Reading an antibody's interface with a Thermoplasma protein

The target is a Thermoplasma protein annotated as related to the 72K mitochondrial outer membrane protein, possibly just one domain of it.

Target sequence: MEEFTKAIEIIPDDPDLYHNRGMAYYSMKKYEEAIKDLKKSISLDASQPDYHNVLGSVYEDMGLVDKAIQEFTAAIKIENDIPDYYYNRGNAYWKKGDVDKALEDYSKAADLDSTDQIFVYKKYEALMNLGRLNEALATIEKAIKIVPANYNYLLMKADVLIRMGRKEEASEVIEEVEKLDPGNQEAERLRKMIMQGDPVR

The binder is an antibody Fv with a heavy chain (HC) and a light chain (LC).

Starting design: VH: EVQLVESGGGLVQPGGSLRLSCAASGFTLSSYDMHWVRQAPGKGLEWVAYINSKGTRKYYADSVKGRFTISADTSKNTAYLQMNSLRAEDTAVYYCARGEGKGPGSYFDYWGQGTLVTVSS VL: DIQMTQSPSSLSASVGDRVTITCRASQSIMSFLAWYQQKPGKAPKLLIYSASSLQSGVPSRFSGSRSGTDFTLTISSLQPEDFATYYCQQYLDVPLTFGQGTKVEIK

Modelled complex:
Amino acid sequence: MEEFTKAIEIIPDDPDLYHNRGMAYYSMKKYEEAIKDLKKSISLDASQPDYHNVLGSVYEDMGLVDKAIQEFTAAIKIENDIPDYYYNRGNAYWKKGDVDKALEDYSKAADLDSTDQIFVYKKYEALMNLGRLNEALATIEKAIKIVPANYNYLLMKADVLIRMGRKEEASEVIEEVEKLDPGNQEAERLRKMIMQGDPVR
Amino acid sequence: EVQLVESGGGLVQPGGSLRLSCAASGFTLSSYDMHWVRQAPGKGLEWVAYINSKGTRKYYADSVKGRFTISADTSKNTAYLQMNSLRAEDTAVYYCARGEGKGPGSYFDYWGQGTLVTVSS
Amino acid sequence: DIQMTQSPSSLSASVGDRVTITCRASQSIMSFLAWYQQKPGKAPKLLIYSASSLQSGVPSRFSGSRSGTDFTLTISSLQPEDFATYYCQQYLDVPLTFGQGTKVEIK
């Protein structure tokens, strides 16, 4: 903290110094001080997308979701190929209850980095929340082709198939998990869910 | 054989700086994501920092944001943690760890032996 | 942030005992959970990934399971070399978070 303040006294127009002090205030949960320094860094150099992204994160932690979305959008306008900016804006839309816009941003993040499990998971969750089950299945099937050793993807595929009522296909995926990991208890749990069947009558 | 060897720990005063190194062998840093994890004496594990294999994505724990910088030099097969504005609560054994997953959400299949950083007046 | 609540903080058991350690996640993490063993003065060692998958070279007496947000590490027949502290870790999202640890003492 004191090192940044001393450096600012020497070079008071260096935007990185204010940005770094703003991040230090943010880590201390001193949000008002963080915002002041982060806004100062942006006023000195508005062309740095990370300055906007960090300010957006501070607003989101304060529950100021609309302001967070504005800053993440500003980061994206400067550099439109960073998956983290879309992921962060997607999370802000999710907190706001706008699942459709969250899905758009999670989908873009997943397109920019198709191997990152958090982007795949969030896209899948948004689709599941919207009841777009065929698209959720297609999403996880694509992820399995790219990263076939990820057992969590196989379990997610079984879960969406169960929700779709496609119990025979879910059983086949569960069998695949059991061949790869004998005694897998998540596979046992999903098998029990299949046995609960639809109500008849 | 995969090995990770940390160095650069030591005694430092509050407000000081240290640079930790993590020399990798048995694999190339350009193929794996790397993390730093620390453990205060007698305490549990705390994740500190992440860098992806390309060096284009970095994440930090809230407790170190703005003070620590992770980097990698693929030509030396070495990851680094630059620690500035050190505080007493930064006193810990620092481990570098290899991420097995793709992206920042990883479990750690290989760990170094750790290097002790002591921040004391 | 995703919090991991691990219990018990310590336990004592005899060689041959079945030992169970639990972690609870503060939200759904699917099966993105790992277990580590740490002996005094040593780095942690990966035991389990994906909640239940055994890392290569880990004895079969170790197993992991999931029920919703509750995760369990089981040692089916405790051996003298199993004296250690055990940690769970979620790896769905950053910040990556660990349970506080469970110290297993052998009587």

The site is largely helical, taking in target D84 and Y87, the stretch from D113 to Y121, and residues near Y151 and N184. Numbering is sequential along each chain, and binder residues carry HC or LC. All structures and binding effects here are computed, not measured. Each design is compared with the parent sequence, the best one up to that point.

Does the LC Y91->H design bind the target less well than the parent sequence?

Prediction: Yes, less well, and the edit is dropped. In CDR-L3, LC Y91 hydrogen bonds through its backbone to target Q117. With histidine, no reliable complex emerges. A backbone bond needs no particular side chain, so the tyrosine may matter indirectly, by supporting the loop's shape.

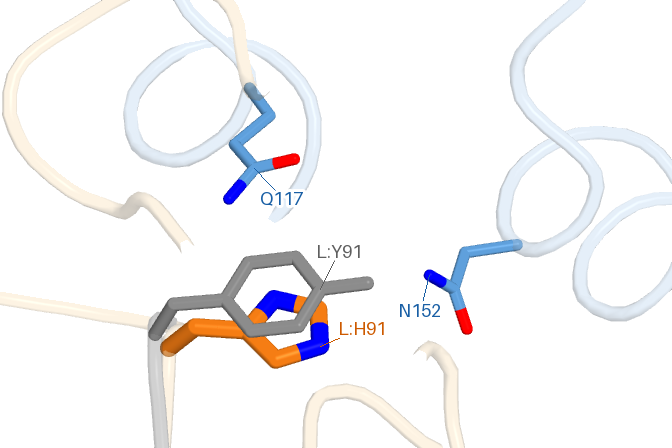
LC Y91->H near target Q117 and N152, with the old side chain gray, the new one orange and target residues blue. Each close-up shows one of several predicted models, with close polar atoms joined by dashes; some don't hold up in repeat predictions, and the text doesn't count them.

What's the verdict on HC G103->R?

Prediction: Unfavourable, with much weaker binding. HC G103, in CDR-H3, only grazes target D116. Arginine might seem a natural partner for that acid, yet the design has no dependable placement on the target. The loop may rely on glycine's small size or flexibility in this setting.

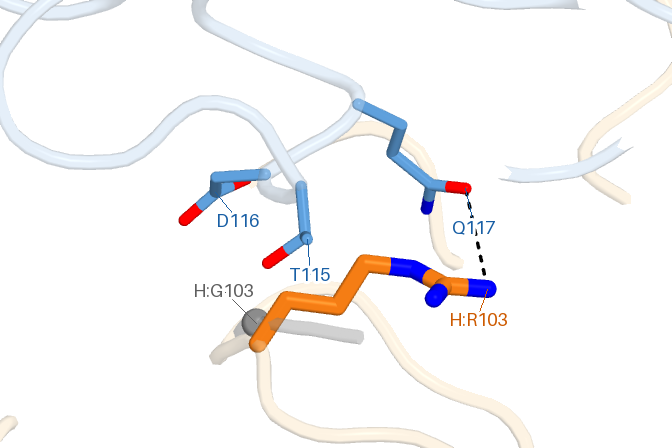
HC G103->R with target T115, D116 and Q117.

Is LC S50->D likely to make the binder stickier toward the target?

Prediction: No, likely about unchanged, so serine stays. This CDR-L2 residue rests against target Y151. Aspartate keeps that contact and adds a hydrogen bond to target N152, but the cost of pulling a charged group away from water may cancel the gain.

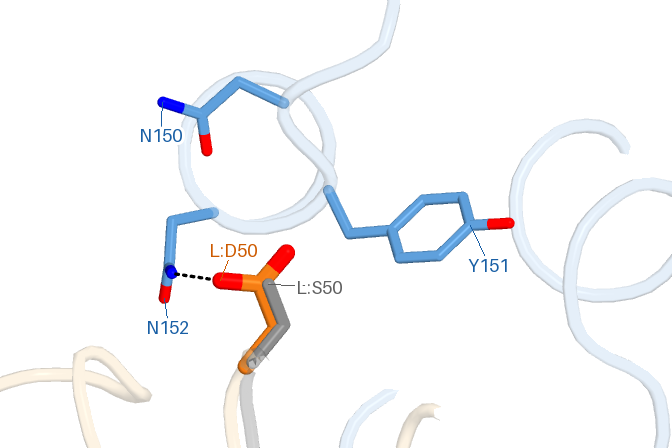
LC S50->D beside target N150, Y151 and N152.

Does the design with LC S52->Y, LC Y91->R and LC D93->N bind less well than the parent sequence?

Prediction: Yes, far less well, and none is kept. In the parent sequence, LC S52 in CDR-L2 hydrogen bonds to target D181 and N184, while LC D93 in CDR-L3 bonds to target Y87 and leans on I118. The new complex is too uncertain to show what becomes of these contacts. Losing LC Y91 is a suspect, but the effects cannot be separated.

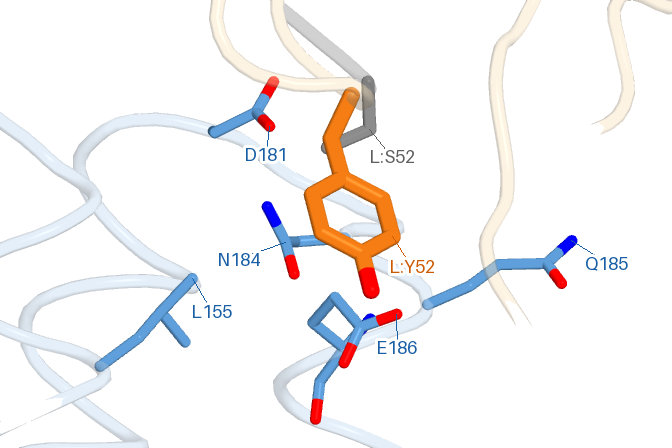
LC S52->Y overlaid on the parent sequence's pose, near target D181, N184 and E186.

What's the verdict on HC K102->Q?

Prediction: Favourable: binding improves, and the edit joins the parent sequence. The CDR-H3 lysine lies against target T115. Glutamine instead nestles against target Q117 and V147, and the backbone hydrogen bonds to Q117, including a main chain to main chain link. A shorter, neutral side chain may let the loop settle closer.

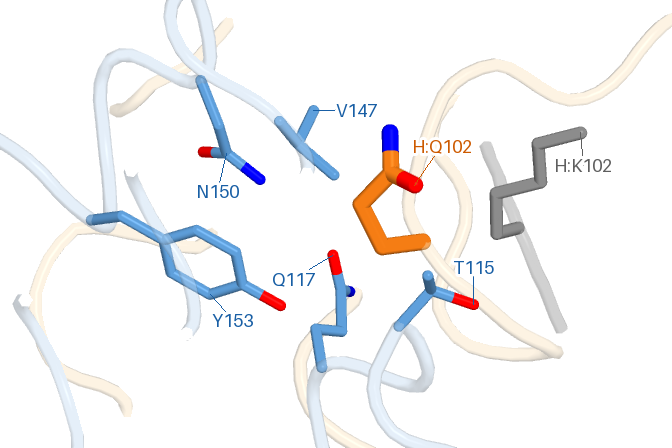
HC K102->Q among target T115, Q117, V147 and N150.

Is LC D93->E likely to make the binder stickier?

Prediction: No, binding is likely much the same, and aspartate remains. Glutamate preserves the hydrogen bond to target Y87 and the contact with I118, although HC R57 loses touch with target F119. Either acid appears to serve, with no benefit from extra reach.

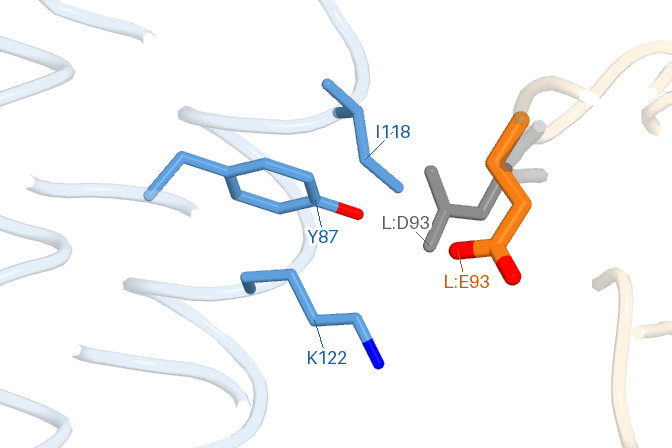
LC D93->E with target Y87, I118 and K122.

Does combining HC G105->I, LC F32->W and LC Y91->Q leave a weaker binder than the parent sequence?

Prediction: Yes, a much weaker one, and the set is discarded. All three original residues meet target Q117: HC G105 in CDR-H3 and LC Y91 by backbone hydrogen bonds, and LC F32 in CDR-L1 by packing, which extends to N152. No trustworthy arrangement is found afterwards. Changing so much around one glutamine may spoil the fit, but no single edit can be blamed.

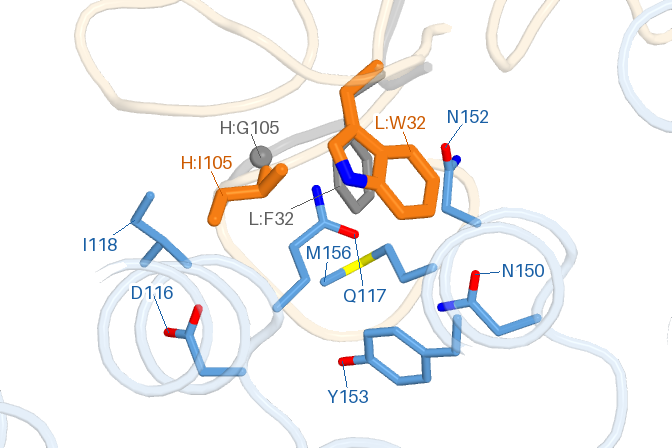
LC F32->W and HC G105->I overlaid on the parent sequence's pose, around target Q117, I118 and N152.

How does LC M30->Y fare?

Prediction: Favourably, with stronger binding, so it is carried forward. This CDR-L1 methionine sits against target Y121 and M156. Tyrosine keeps both contacts and adds a hydrogen bond to target E125, suggesting that a ring with a polar tip suits a greasy patch with an acidic rim. Elsewhere, LC D93 gains a salt bridge to target K122, while some contacts go, including the bond from LC S53 to target D181.

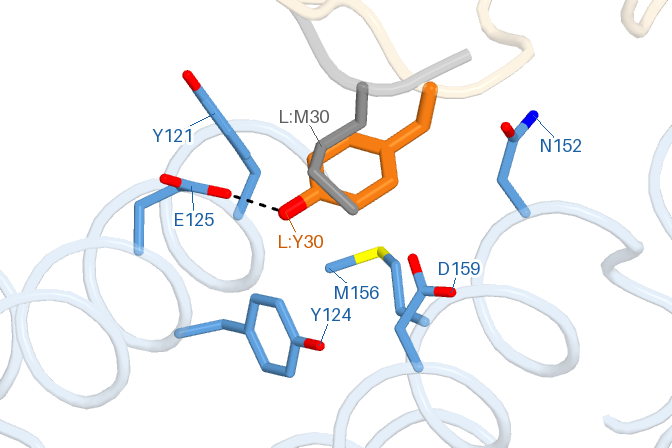
LC M30->Y with target Y121, E125 and M156.

With LC Y30 in place, is HC G103->R likely to make the binder stickier?

Prediction: No, likely far less sticky, and glycine stays. HC G103 still just brushes target D116, and arginine again leaves the binder's position unresolved. The light chain improvement evidently does not offset this edit.

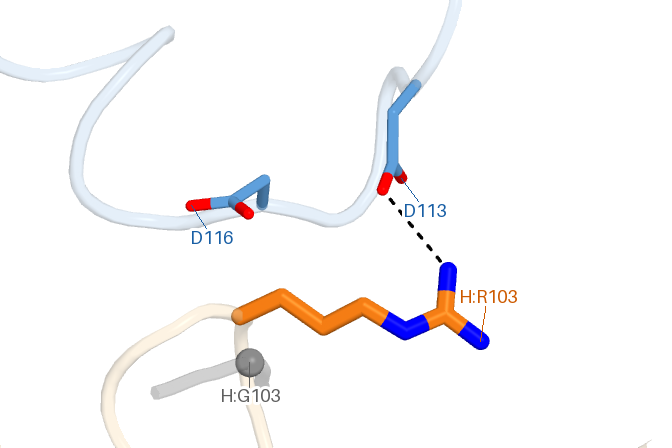
HC G103->R near target D113 and D116.

Does the design with HC G103->E, HC G105->N and LC Y91->Q bind less well than the parent sequence?

Prediction: Yes, by a wide margin, and it is set aside. Beforehand, HC G103 skims target D116, the HC G105 backbone bonds to target Q117, and LC Y91 lightly touches Q117 and N152. Afterwards there is no credible complex to inspect. Glutamate could be repelled by target D113 and D116, and losing both glycines could strain the loop, but neither idea is tested alone.

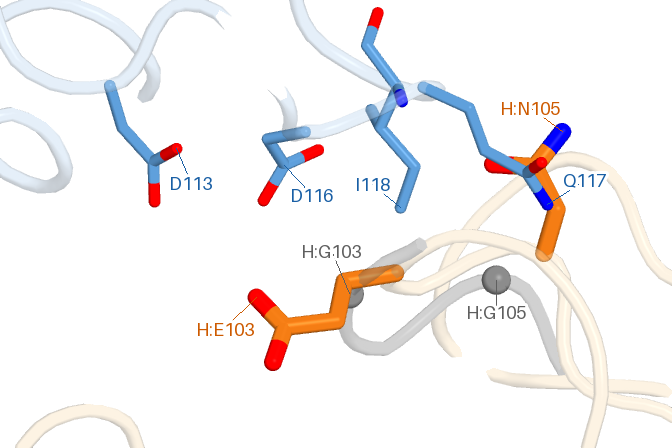
HC G103->E and HC G105->N overlaid on the parent sequence's pose, by target D113, D116 and Q117.

What's the verdict on LC S31->H?

Prediction: Favourable, with better binding, and the parent sequence takes it on. The CDR-L1 serine makes a backbone hydrogen bond to target N152, whereas histidine lays its larger ring against target L155 and E186. The whole binder shifts too: LC S28 now bonds to target Y121, HC Q102 recovers a backbone bond to Q117, and HC D62 is no longer close to the like-charged target D61. The benefit may owe as much to this repositioning as to the ring.

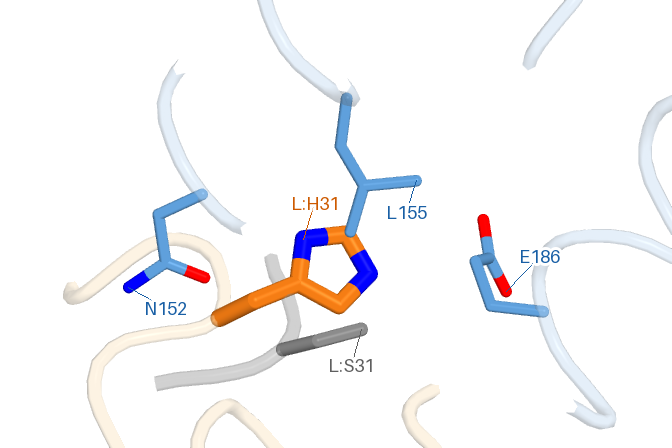
LC S31->H with target N152, L155 and E186.

Is HC Y59->H likely to make the binder stickier?

Prediction: No, likely much less sticky, so tyrosine is retained. In CDR-H2, HC Y59 both hydrogen bonds to target D84 and packs against it. Histidine manages only the bond. Several changes that came with LC H31 also reverse, including the relief of repulsion between HC D62 and target D61. Tyrosine's longer reach may help hold the binder's orientation.

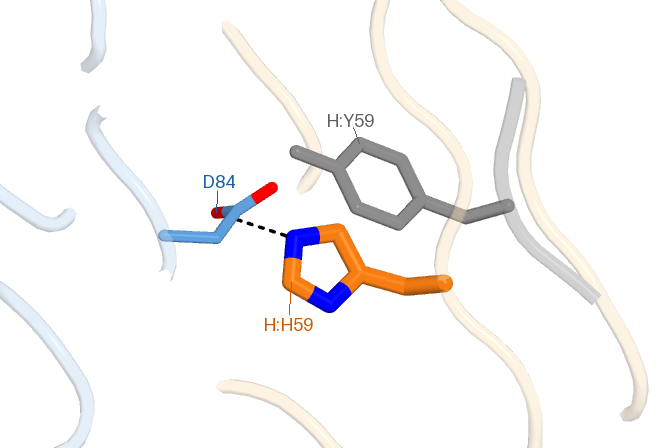
HC Y59->H next to target D84.

Do HC R57->Q, HC G101->E and LC S52->D together weaken binding relative to the parent sequence?

Prediction: Yes, greatly, and all are dropped. HC R57 in CDR-H2 forms salt bridges with target D84, D113 and D116. HC G101 in CDR-H3 hardly reaches target Q117, and LC S52 bonds to N184. The edited binder finds no convincing position. Removing a positive charge and adding negative ones plausibly clashes with this acidic surface, though each edit's share is unknown.

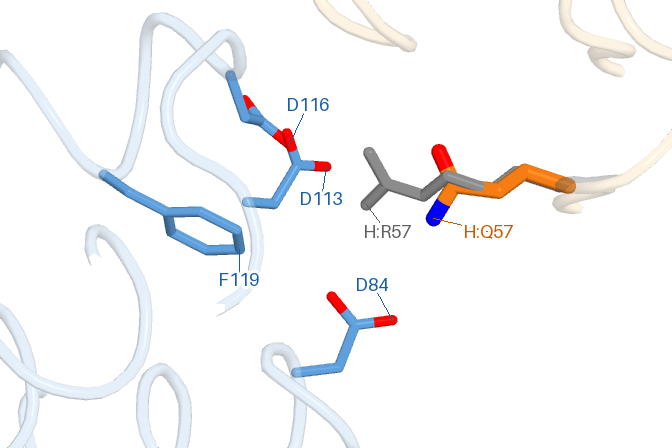
HC R57->Q overlaid on the parent sequence's pose, facing target D84, D113 and D116.

What's the verdict on LC S52->A?

Prediction: Unfavourable, with far weaker binding, so serine stays. Alanine lacks the hydroxyl that bonds to target N184 and makes no lasting contact of its own. LC S28 also loses its bond to target Y121, and LC Y30 lets go of L155. That small hydroxyl may therefore steady the light chain well beyond its own neighbourhood.

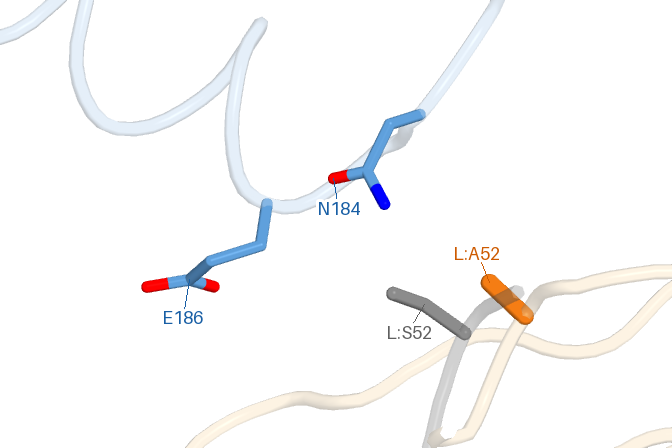
LC S52->A near target N184 and E186.

Are LC F32->W, LC Y49->L and LC S52->T together likely to make the binder stickier?

Prediction: Yes, likely stickier, and all three are carried forward. Tryptophan keeps phenylalanine's contacts with target Q117, Y121 and N152, spreads onto Y153 and M156, and adds a hydrogen bond to Q117. In the framework, leucine rests on target Y151 as tyrosine does. Threonine preserves the bond to target N184 and also touches E186. The broader ring is an appealing explanation, but the credit belongs to the set. LC F32->W also appears in an earlier, weaker design, so its company matters.

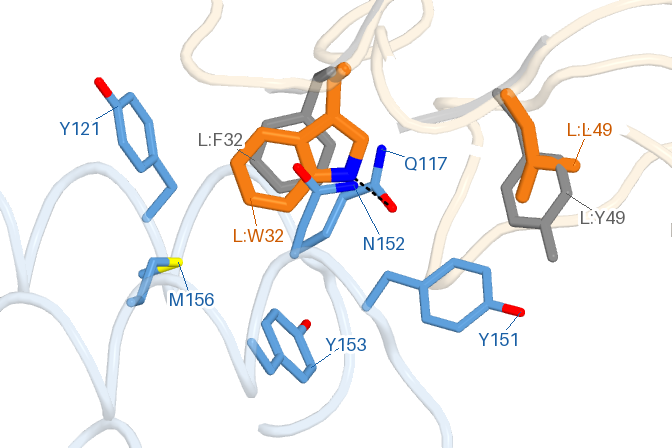
LC F32->W and LC Y49->L with target Q117, Y121, Y151, Y153 and M156.

Does the design with HC Q102->V, HC G103->R and LC Y30->W bind less well than the parent sequence?

Prediction: Yes, far less well, and none is adopted. Valine still touches target V147 but loses glutamine's bond to N150 and the main chain pairing with Q117. Arginine, replacing a glycine that scarcely meets the target, takes over that pairing, bonds to T115 and forms a salt bridge with D113. Tryptophan covers more surface and bonds to the target N152 backbone, but gives up tyrosine's bonds to D159 and the backbone of L155 and M156. HC G105 also loses its bond to Q117. Arginine can fit here after all, but the losses across the set seem to outweigh the new contacts.

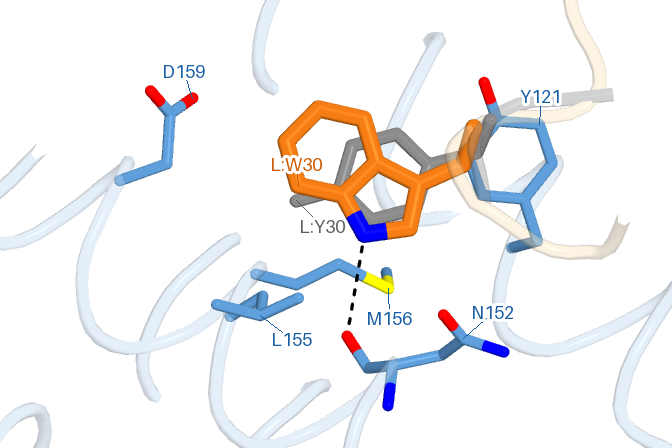
LC Y30->W among target Y121, N152, L155, M156 and D159.

The best design overall carries HC K102->Q with LC M30->Y, S31->H, F32->W, Y49->L and S52->T. It has a confidently modelled interface and is predicted to bind far better than the starting design.

Final design: VH: EVQLVESGGGLVQPGGSLRLSCAASGFTLSSYDMHWVRQAPGKGLEWVAYINSKGTRKYYADSVKGRFTISADTSKNTAYLQMNSLRAEDTAVYYCARGEGQGPGSYFDYWGQGTLVTVSS VL: DIQMTQSPSSLSASVGDRVTITCRASQSIYHWLAWYQQKPGKAPKLLILSATSLQSGVPSRFSGSRSGTDFTLTISSLQPEDFATYYCQQYLDVPLTFGQGTKVEIK

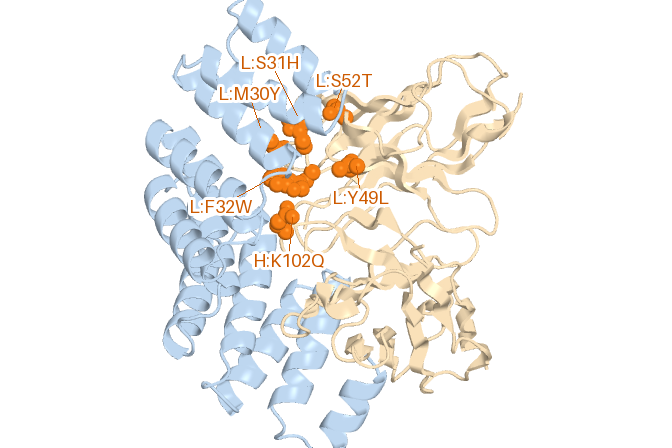
The whole final complex, with the target pale blue, the binder pale orange and side chains that differ from the start as orange spheres.

So what does this target want from a binder? The predictions favour surrounding target Q117 with hydrogen bonds, from the backbones of HC Q102, HC G105, LC Y91 and LC L92, and from LC W32. They favour rings at LC 30 to 32 across target Y121, L155 and M156, with tyrosine at LC 30 reaching the acidic rim. Target Y151 accepts leucine or tyrosine at LC 49, and N184 calls for a small hydroxyl side chain at LC 52. On the other flank, the favoured design keeps HC R57 facing target D113 and D116, HC Y59 against D84, and an acid at LC 93 by Y87.

The predictions argue against arginine at HC 103, histidine at HC 59 or LC 91, and alanine at LC 52. Less certainly, since those edits come in groups, they discourage replacing the other CDR-H3 glycines or adding negative charge near the target's acids. An extra contact alone does not ensure better predicted binding, so check what the rest of the interface gives up for it.